Sequence edits to a minibinder against a bacterial IS66 transposase domain protein

A histidine on one strand of the target met side chains from all three helices of the starting design, an 83-residue minibinder. The target was a bacterial transposase IS66 zinc-finger binding domain-containing protein. All structures and binding outcomes were computed, and none was checked by experiment.

Target sequence: MPDPTEGITDVNDLPAPQVVAYNRDHQQTPCPRCEQPASRHKSGKRTLHDLGNLDTGHPVDLLVAYSSHHCGYCKKHFNIDLTDLAPPGSHYTHRVIDLAVRVVVEDGLPYRSASWHLWRDHRVFVPFGTLQNWVEAAGKKGPELYPRRVSGLGA

Starting design: MLSDEKLFELFLKKAFDYFEEEYGDDEELVEEFKEFQKEENDELFKLFKIKLEEAEGRSPKLKEEQMENQFDFLEDMFFDYLN

This is the structural model for those sequences.
Amino acid sequence: MPDPTEGITDVNDLPAPQVVAYNRDHQQTPCPRCEQPASRHKSGKRTLHDLGNLDTGHPVDLLVAYSSHHCGYCKKHFNIDLTDLAPPGSHYTHRVIDLAVRVVVEDGLPYRSASWHLWRDHRVFVPFGTLQNWVEAAGKKGPELYPRRVSGLGA
Amino acid sequence: MLSDEKLFELFLKKAFDYFEEEYGDDEELVEEFKEFQKEENDELFKLFKIKLEEAEGRSPKLKEEQMENQFDFLEDMFFDYLN
Repeated sequence: MPDPTEGITDVNDLPAPQVVAYNRDHQQTPCPRCEQPASRHKSGKRTLHDLGNLDTGHPVDLLVAYSSHHCGYCKKHFNIDLTDLAPPGSHYTHRVIDLAVRVVVEDGLPYRSASWHLWRDHRVFVPFGTLQNWVEAAGKKGPELYPRRVSGLGA
Repeated sequence: MLSDEKLFELFLKKAFDYFEEEYGDDEELVEEFKEFQKEENDELFKLFKIKLEEAEGRSPKLKEEQMENQFDFLEDMFFDYLN
């Protein structure tokens, strides 16, 4: 086993997560550009890692059924909107990202200590490089761009 | 064991195959996906390495097994790139 990253070193050592199901798989949804009904092109599932359940000691995963759509009017392809749960392309919910950035930026924890804190106190595994990416993204978007929050977390 | 660069090349090839299987009827979209992979290559490589760390594995074999979990991420980025 590699490591001593001081966090979780092997996915097989993690307790099995509690799963919360979300259904965002729809036959039609309004096109975000033109608001005409856009038919489903395909269905899929994705897992989002959320803050865990400290009472049970288990991580929490959101299992999200989702759909991709094609607008026949404006020809746009898009995925169903999940941005209330997570930024585009993210495997972590906003709740995890916001807490992680706060712990590093406001509370001053080094990245490895922040990773341990997230696991011990919130039962979510966030590796060092992911934390670094989130914090660096927040810095680029802050004073220079004044975005709503950390817009690069999913990318 | 493959280098990160070789893993990324394999990822892009597998991602294109996946995308063509799902969207091959739309030839313009497939060509735009090829351009996206070329134009955003450096940024995609950086993000690819970060996303593999999120999968908790550091071995090249585990990283290869996690590639399919990244196709939805890449699709989100591509649709965001187009819009």

That histidine, target H77, was contacted by binder Y23, D26, L29 and F79. Binder helix 2 lay along target P127, G129, T130 and N133, while helix 3 faced target K42, R46 and G89. Each variant was built from the current lead, initially the starting design, and its edits were kept only if it improved on that lead.

(1) Once Y23W+E54M+E56Q was made, the binder was predicted to grip the target far more loosely than the current lead. No reliable pose emerged. Binder Y23 had rested against target H41, K42 and H77, and E54 had hydrogen-bonded to target T130, whereas E56 only grazed target V11. Tryptophan may have been too bulky, and methionine could not replace the carboxylate's hydrogen bond.

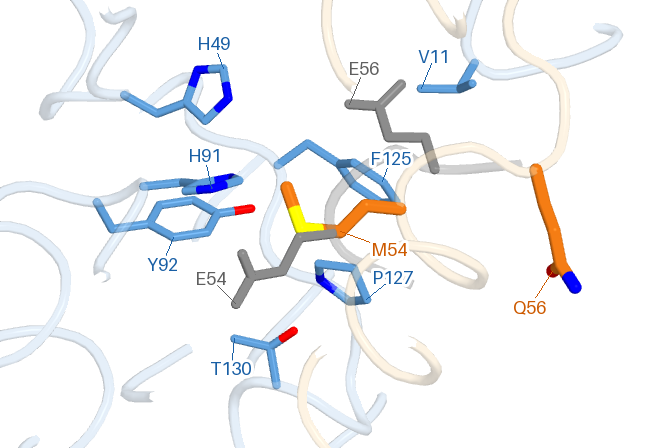
E54M and E56Q near target V11, Y92 and T130, with old side chains gray, new ones orange and target residues blue. These views use one predicted model apiece and draw its polar contacts as dashes; the text follows the consensus of the predictions, so the two can differ.

(2) Variant Y23L+D26N+D72K showed a loss in predicted affinity. The model could not place it with confidence. The edits removed the binder's aromatic ring beside target H77, neutralized the aspartate bonded to that histidine, and reversed the charge of D72, which had hydrogen-bonded to target Y66. A lysine so near target K42, K45 and R46 may have been repelled.

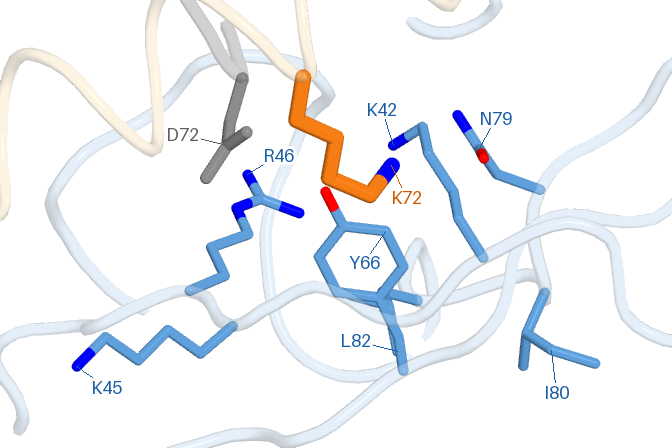
D72K near target K42, K45, R46 and Y66.

(3) When the binder took on F73L+E75Y, the result was an improvement in predicted binding. Binder F73 had touched only target G89, while L73 also reached R46 and H91. Y75 made no lasting contact, giving up the glutamate's salt bridge to target K42 and hydrogen bond to S68. Elsewhere, binder E22 and K46 gained hydrogen bonds to target H41 and N133, respectively. These additions may have outweighed the losses, and both edits entered the current lead.

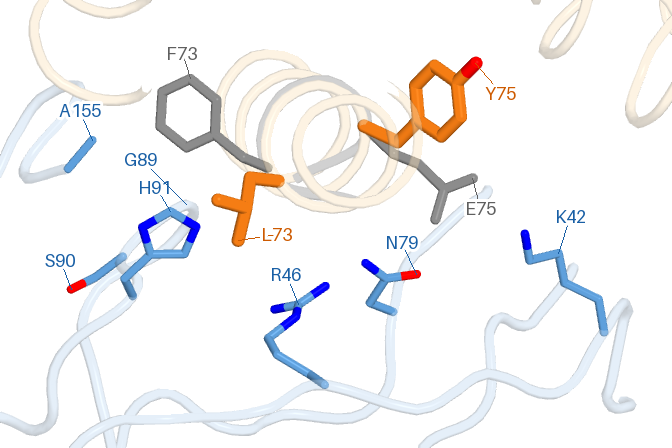
F73L and E75Y near target K42, R46, G89 and H91.

(4) Against the target, the Y23S+I50T form was predicted to perform far worse than the current lead. Its pose was uncertain. Binder Y23 had covered target H41 and H77 and hydrogen-bonded to S68, while I50 lay across target G129, T130 and N133. Smaller, polar replacements probably reduced the buried surface at both patches.

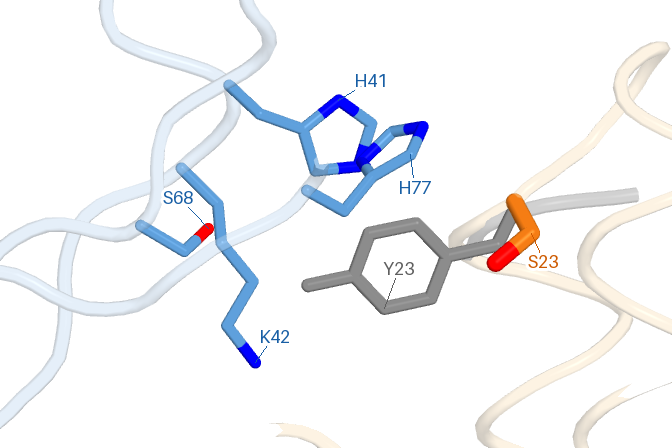
Y23S near target H41, S68 and H77, with the variant overlaid on the earlier design's pose.

(5) The E43W+F79L+D80N variant sharply reduced predicted binding. Locally, little seemed lost: binder W43 met target V150 where the glutamate had only brushed L153, L79 still touched target H77, and N80 still touched target P88. However, the hydrogen bonds from binder E22 to target H41 and from binder K46 to target N133 disappeared, suggesting a cost beyond the edited positions.

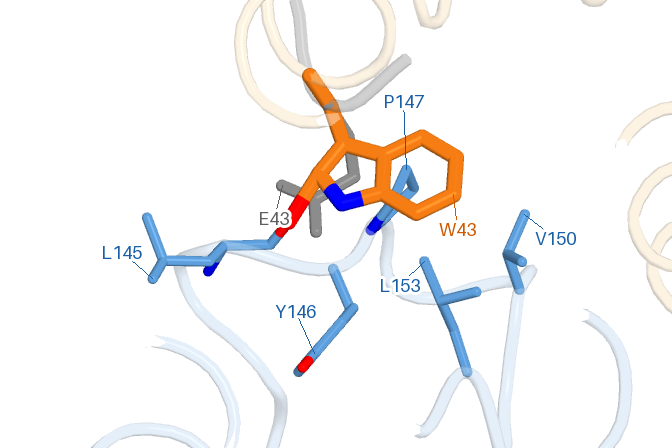
E43W near target V150 and L153.

(6) With D26S+E54K+G57D in place, the binder's expected grip was much looser than the current lead's. No dependable pose was found. Binder E54 had accepted hydrogen bonds from target H91 and T130, a role that lysine cannot fill. Serine may have been too short to preserve the bond from binder D26 to target H77. Binder G57, in a loop, had made no stable contact.

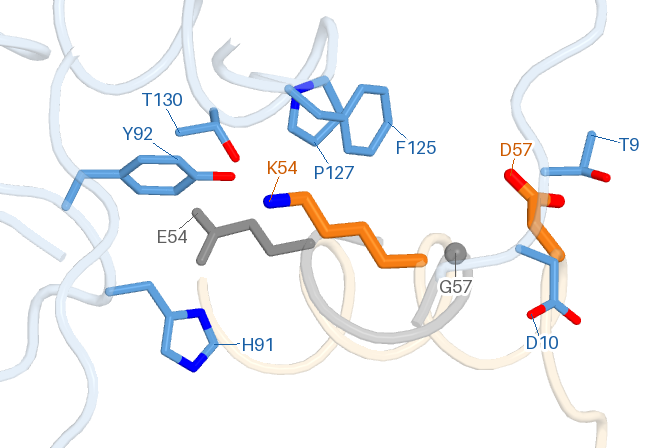
E54K and G57D near target D10, H91 and T130, with the variant overlaid on the earlier design's pose.

(7) Variant E56R+M77E suffered a large loss in computed affinity. Its position on the target was unresolved. Binder E56 had no consistent partner, but M77 had lain against target L153. Placing a charge against that leucine was plausibly costly, although the arginine may also have contributed.

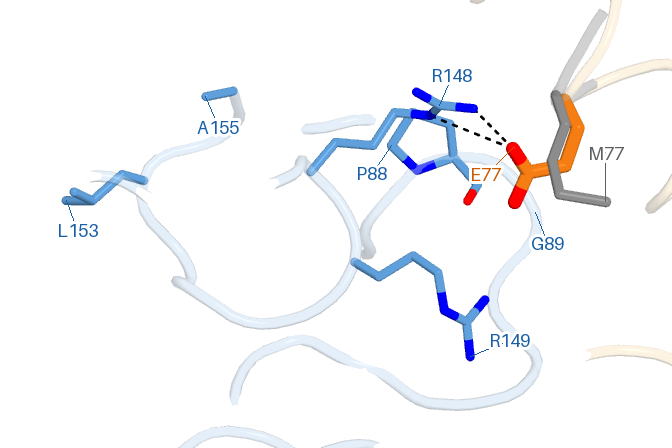
M77E near target P88, G89 and L153.

(8) Taking on L29A+G57A+D72S led to a severe loss of predicted binding. The complex could not be modelled reliably. Binder G57 had no persistent contact, and D72 only skirted target K42, K45, R46 and Y66. Trimming binder L29, which had supported target H77, was one possible cause, and removing a negative charge beside the basic patch was another.

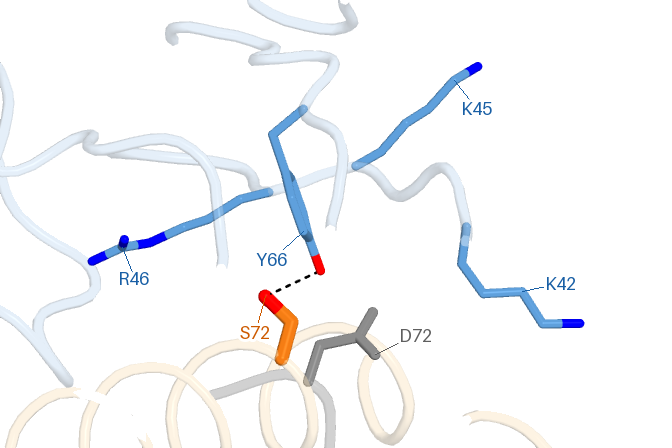
D72S near target K42, K45, R46 and Y66.

(9) The R58E+F79Y+D80E form fared far worse than the current lead in the predictions. It had no trustworthy pose. Binder R58, F79 and D80 had touched target V11, H77 and P88, respectively. The edits reversed a charge, added a hydroxyl and lengthened an acid, but the old contacts did not show which mattered.

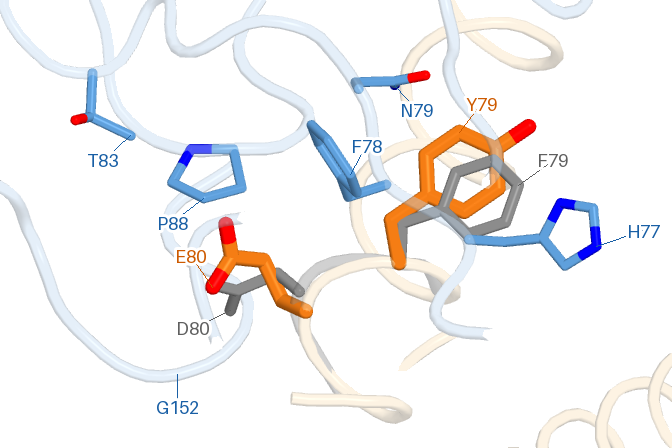
F79Y and D80E near target H77, N79 and P88, with the variant overlaid on the earlier design's pose.

(10) The D42E+L73Y+M77L variant greatly improved predicted binding. Binder position 42 remained without a stable partner. Y73 touched only target G89, dropping the leucine's contacts with R46 and H91, and L77 met target G89 where the methionine had met L153. Binder D76 also settled against G89, though it lost a hydrogen bond to target N79. New hydrogen bonds joined binder K51 to the target A155 backbone and the binder E56 backbone to that of target V11. Because glycine has no side chain, its loop may have suited this close packing. No edit could be credited alone, and all three entered the current lead.

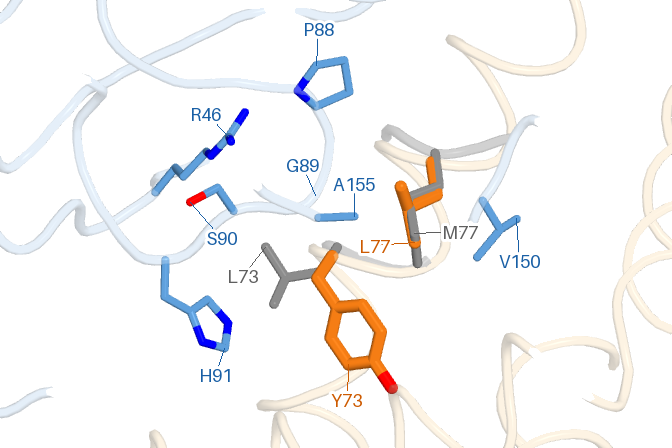
M77L and L73Y near target R46, P88, G89 and H91.

(11) Once E43A+G57A+Y75E was made, the modelled grip was looser than the current lead's. Binder E75 restored the salt bridge to target K42, and A57 met target F125, but A43 gave up most of the glutamate's contact with target V150 and S151. The pose shifted, and the hydrogen bonds to the backbones of target A155 and V11 were lost. The restored ion pair apparently did not compensate.

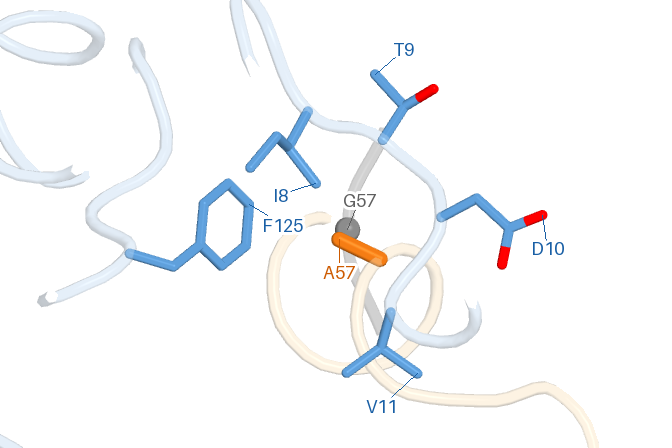
G57A near target V11 and F125.

(12) Variant K51L+E54D+L82I registered a loss in predicted affinity. Binder K51 had hydrogen-bonded to the backbones of target G89 and A155, whereas leucine only grazed target H91. Binder D54 touched H91 but lacked the glutamate's hydrogen bonds to H91 and T130, probably because it was shorter. I82 scarcely reached target H77. The pose moved, and binder K46 lost its salt bridge to target E136.

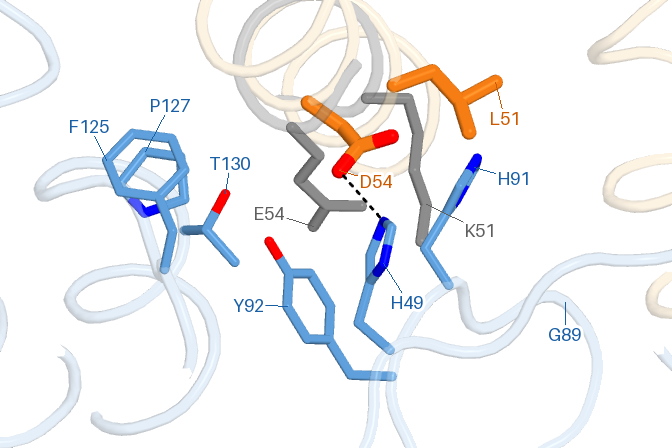
E54D and K51L near target G89, H91 and T130.

(13) When the binder took on E40L+E53D+N83S, predicted binding was essentially unchanged. Binder L40 lost contact with target V150, and S83 lost the hydrogen bond to target K76. Binder E53 had engaged target P127 and the G129 backbone, while D53 bonded to target T130 and N133 instead. The binder adopted a different pose, so the tie did not show that the old contacts were dispensable. The current lead was retained.

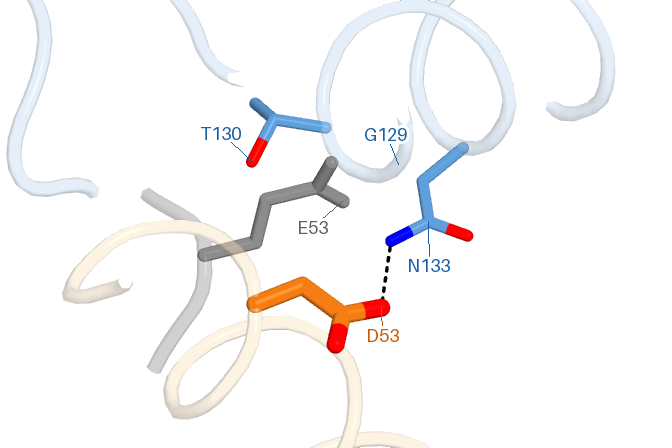
E53D near target G129, T130 and N133, with the old binder overlaid on the new pose.

(14) Against the target, the E43A+I50D form was computed to do much worse than the current lead. Binder A43 no longer held target V150 or S151. D50 hydrogen-bonded to target N133 but lost the isoleucine's packing across G129, T130 and N133. The bonds from binder K51 to target G89 and from binder E54 to target H91 also broke. Together with variant 4, this suggested that binder position 50 needed nonpolar bulk, though neither variant isolated it.

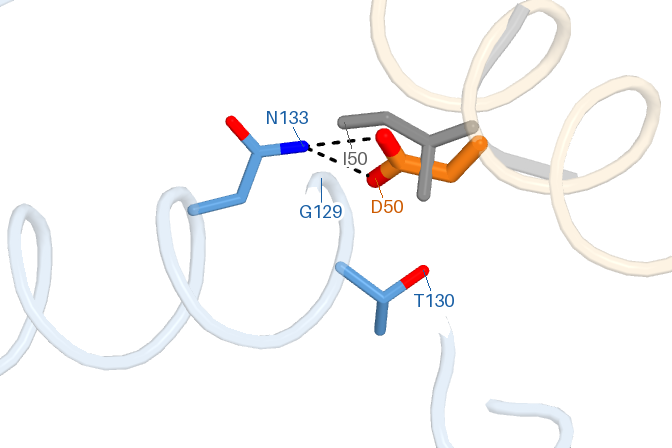
I50D near target G129, T130 and N133.

(15) The E43A+K51L+E54D variant markedly reduced predicted binding. Binder A43 and L51 only brushed target V150 and H91, respectively, and D54 bonded to target H49 in place of H91 and T130. The pose again shifted. The loss exceeded that of variant 12, which had the same edits at 51 and 54, hinting at an added cost from E43A, although that variant also carried L82I.

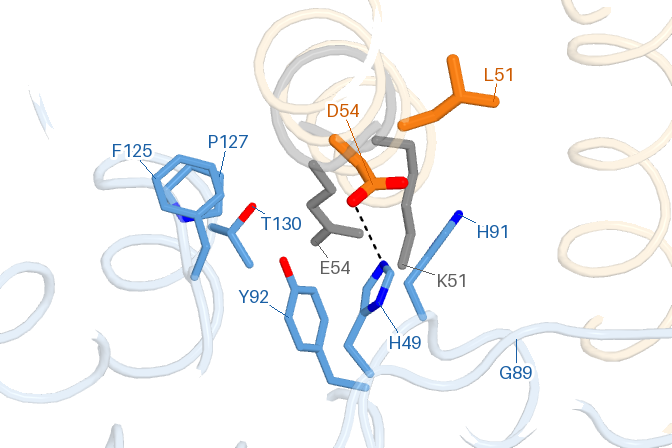
E54D and K51L near target H49, G89, H91 and T130.

(16) With L47T+Y73Q+D76L, the binder was expected to hold the target far less tightly than the current lead. No convincing pose was obtained. Binder D76 had formed a salt bridge with target R46 and a hydrogen bond to the G89 backbone, neither of which a leucine side chain can make. The other edits put polar groups where binder L47 had met target A155 and Y73 had met target G89.

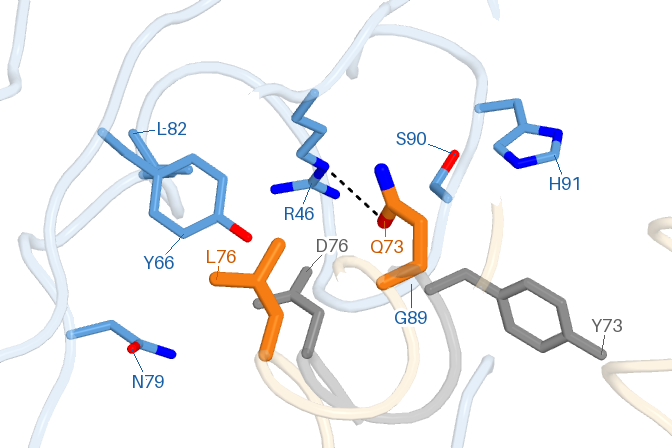
D76L and Y73Q near target R46, N79 and G89.

(17) Variant F79L+Y81F showed a steep fall in computed affinity. It could not be positioned reliably. Binder F79 had lain against target H77, and Y81 against target R149. Both edits were conservative, yet the lost ring or hydroxyl may have mattered at the interface or within the binder's own fold.

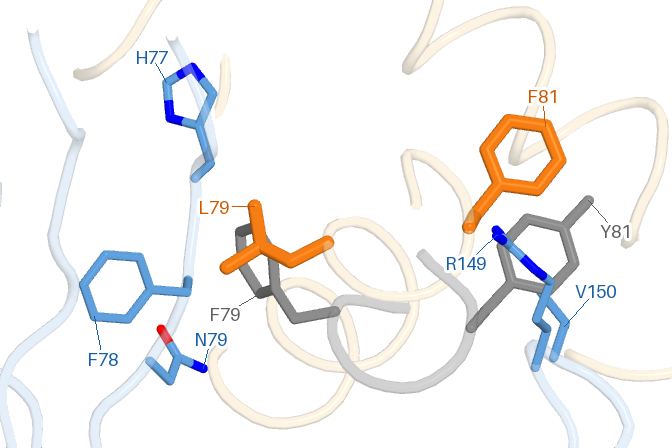
F79L and Y81F near target H77 and R149.

(18) Adopting E43A+F79L caused a large loss of predicted binding. Binder A43 kept target V150 but lost S151, while L79 touched target F78 and N79 as well as H77, so local contacts explained little. Farther away, the hydrogen bonds from binder K51 to target G89, E54 to target H91 and E56 to target V11 vanished. Every variant containing either edit fared worse, but neither was tested alone.

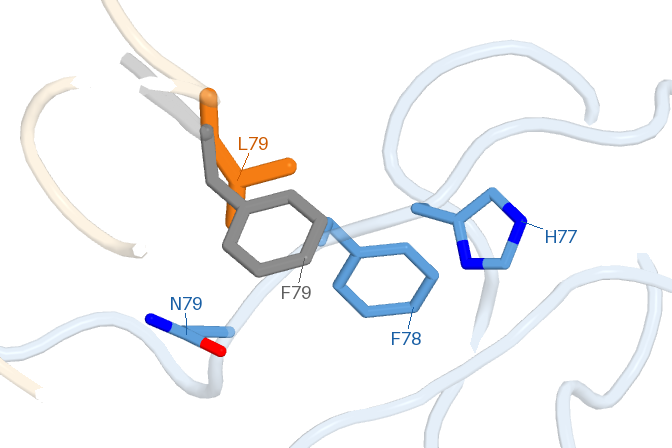
F79L near target H77, F78 and N79.

The best design was variant 10, which differed from the start by D42E+F73Y+E75Y+M77L. It had a confidently modelled interface and was predicted to bind far better than the starting design.

Final design: MLSDEKLFELFLKKAFDYFEEEYGDDEELVEEFKEFQKEENEELFKLFKIKLEEAEGRSPKLKEEQMENQFDYLYDLFFDYLN

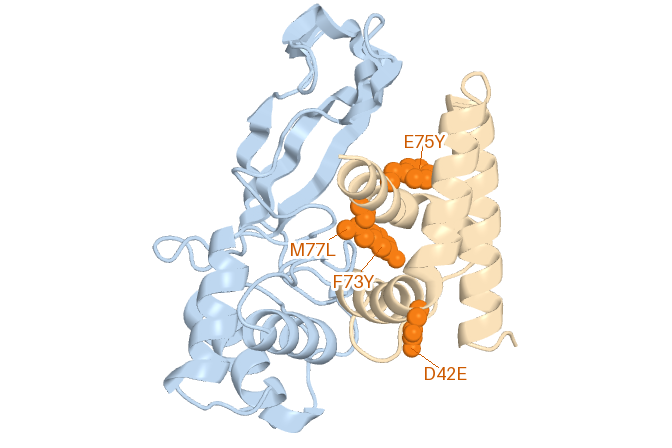
The final complex, with the target pale blue, the binder pale orange and side chains that differ from the start shown as orange spheres.

Because edits always came in groups, the preferences at single positions remained inferences. Around target H77, the predictions favored aromatic rings at binder 23 and 79, leucine at 29 and a hydrogen-bonding aspartate at 26. At the target's G89 loop, they favored tyrosine at binder 73 and leucine at 77, with an aspartate at 76 to pair with target R46.

Along binder helix 2, they favored a branched nonpolar residue at 50 against target G129 and T130, and long polar side chains around it: glutamate at 43 beside target V150 and S151, lysine at 46 for target N133 and E136, lysine at 51 for the target G89 and A155 backbones, and glutamate at 54 for target H91 and T130. A salt bridge from binder 75 to target K42 was not required. The predictions argued against shortening the long side chains, placing polar groups at binder 50 or 77, removing the acids that faced the target's basic patch, and replacing the rings beside target H77.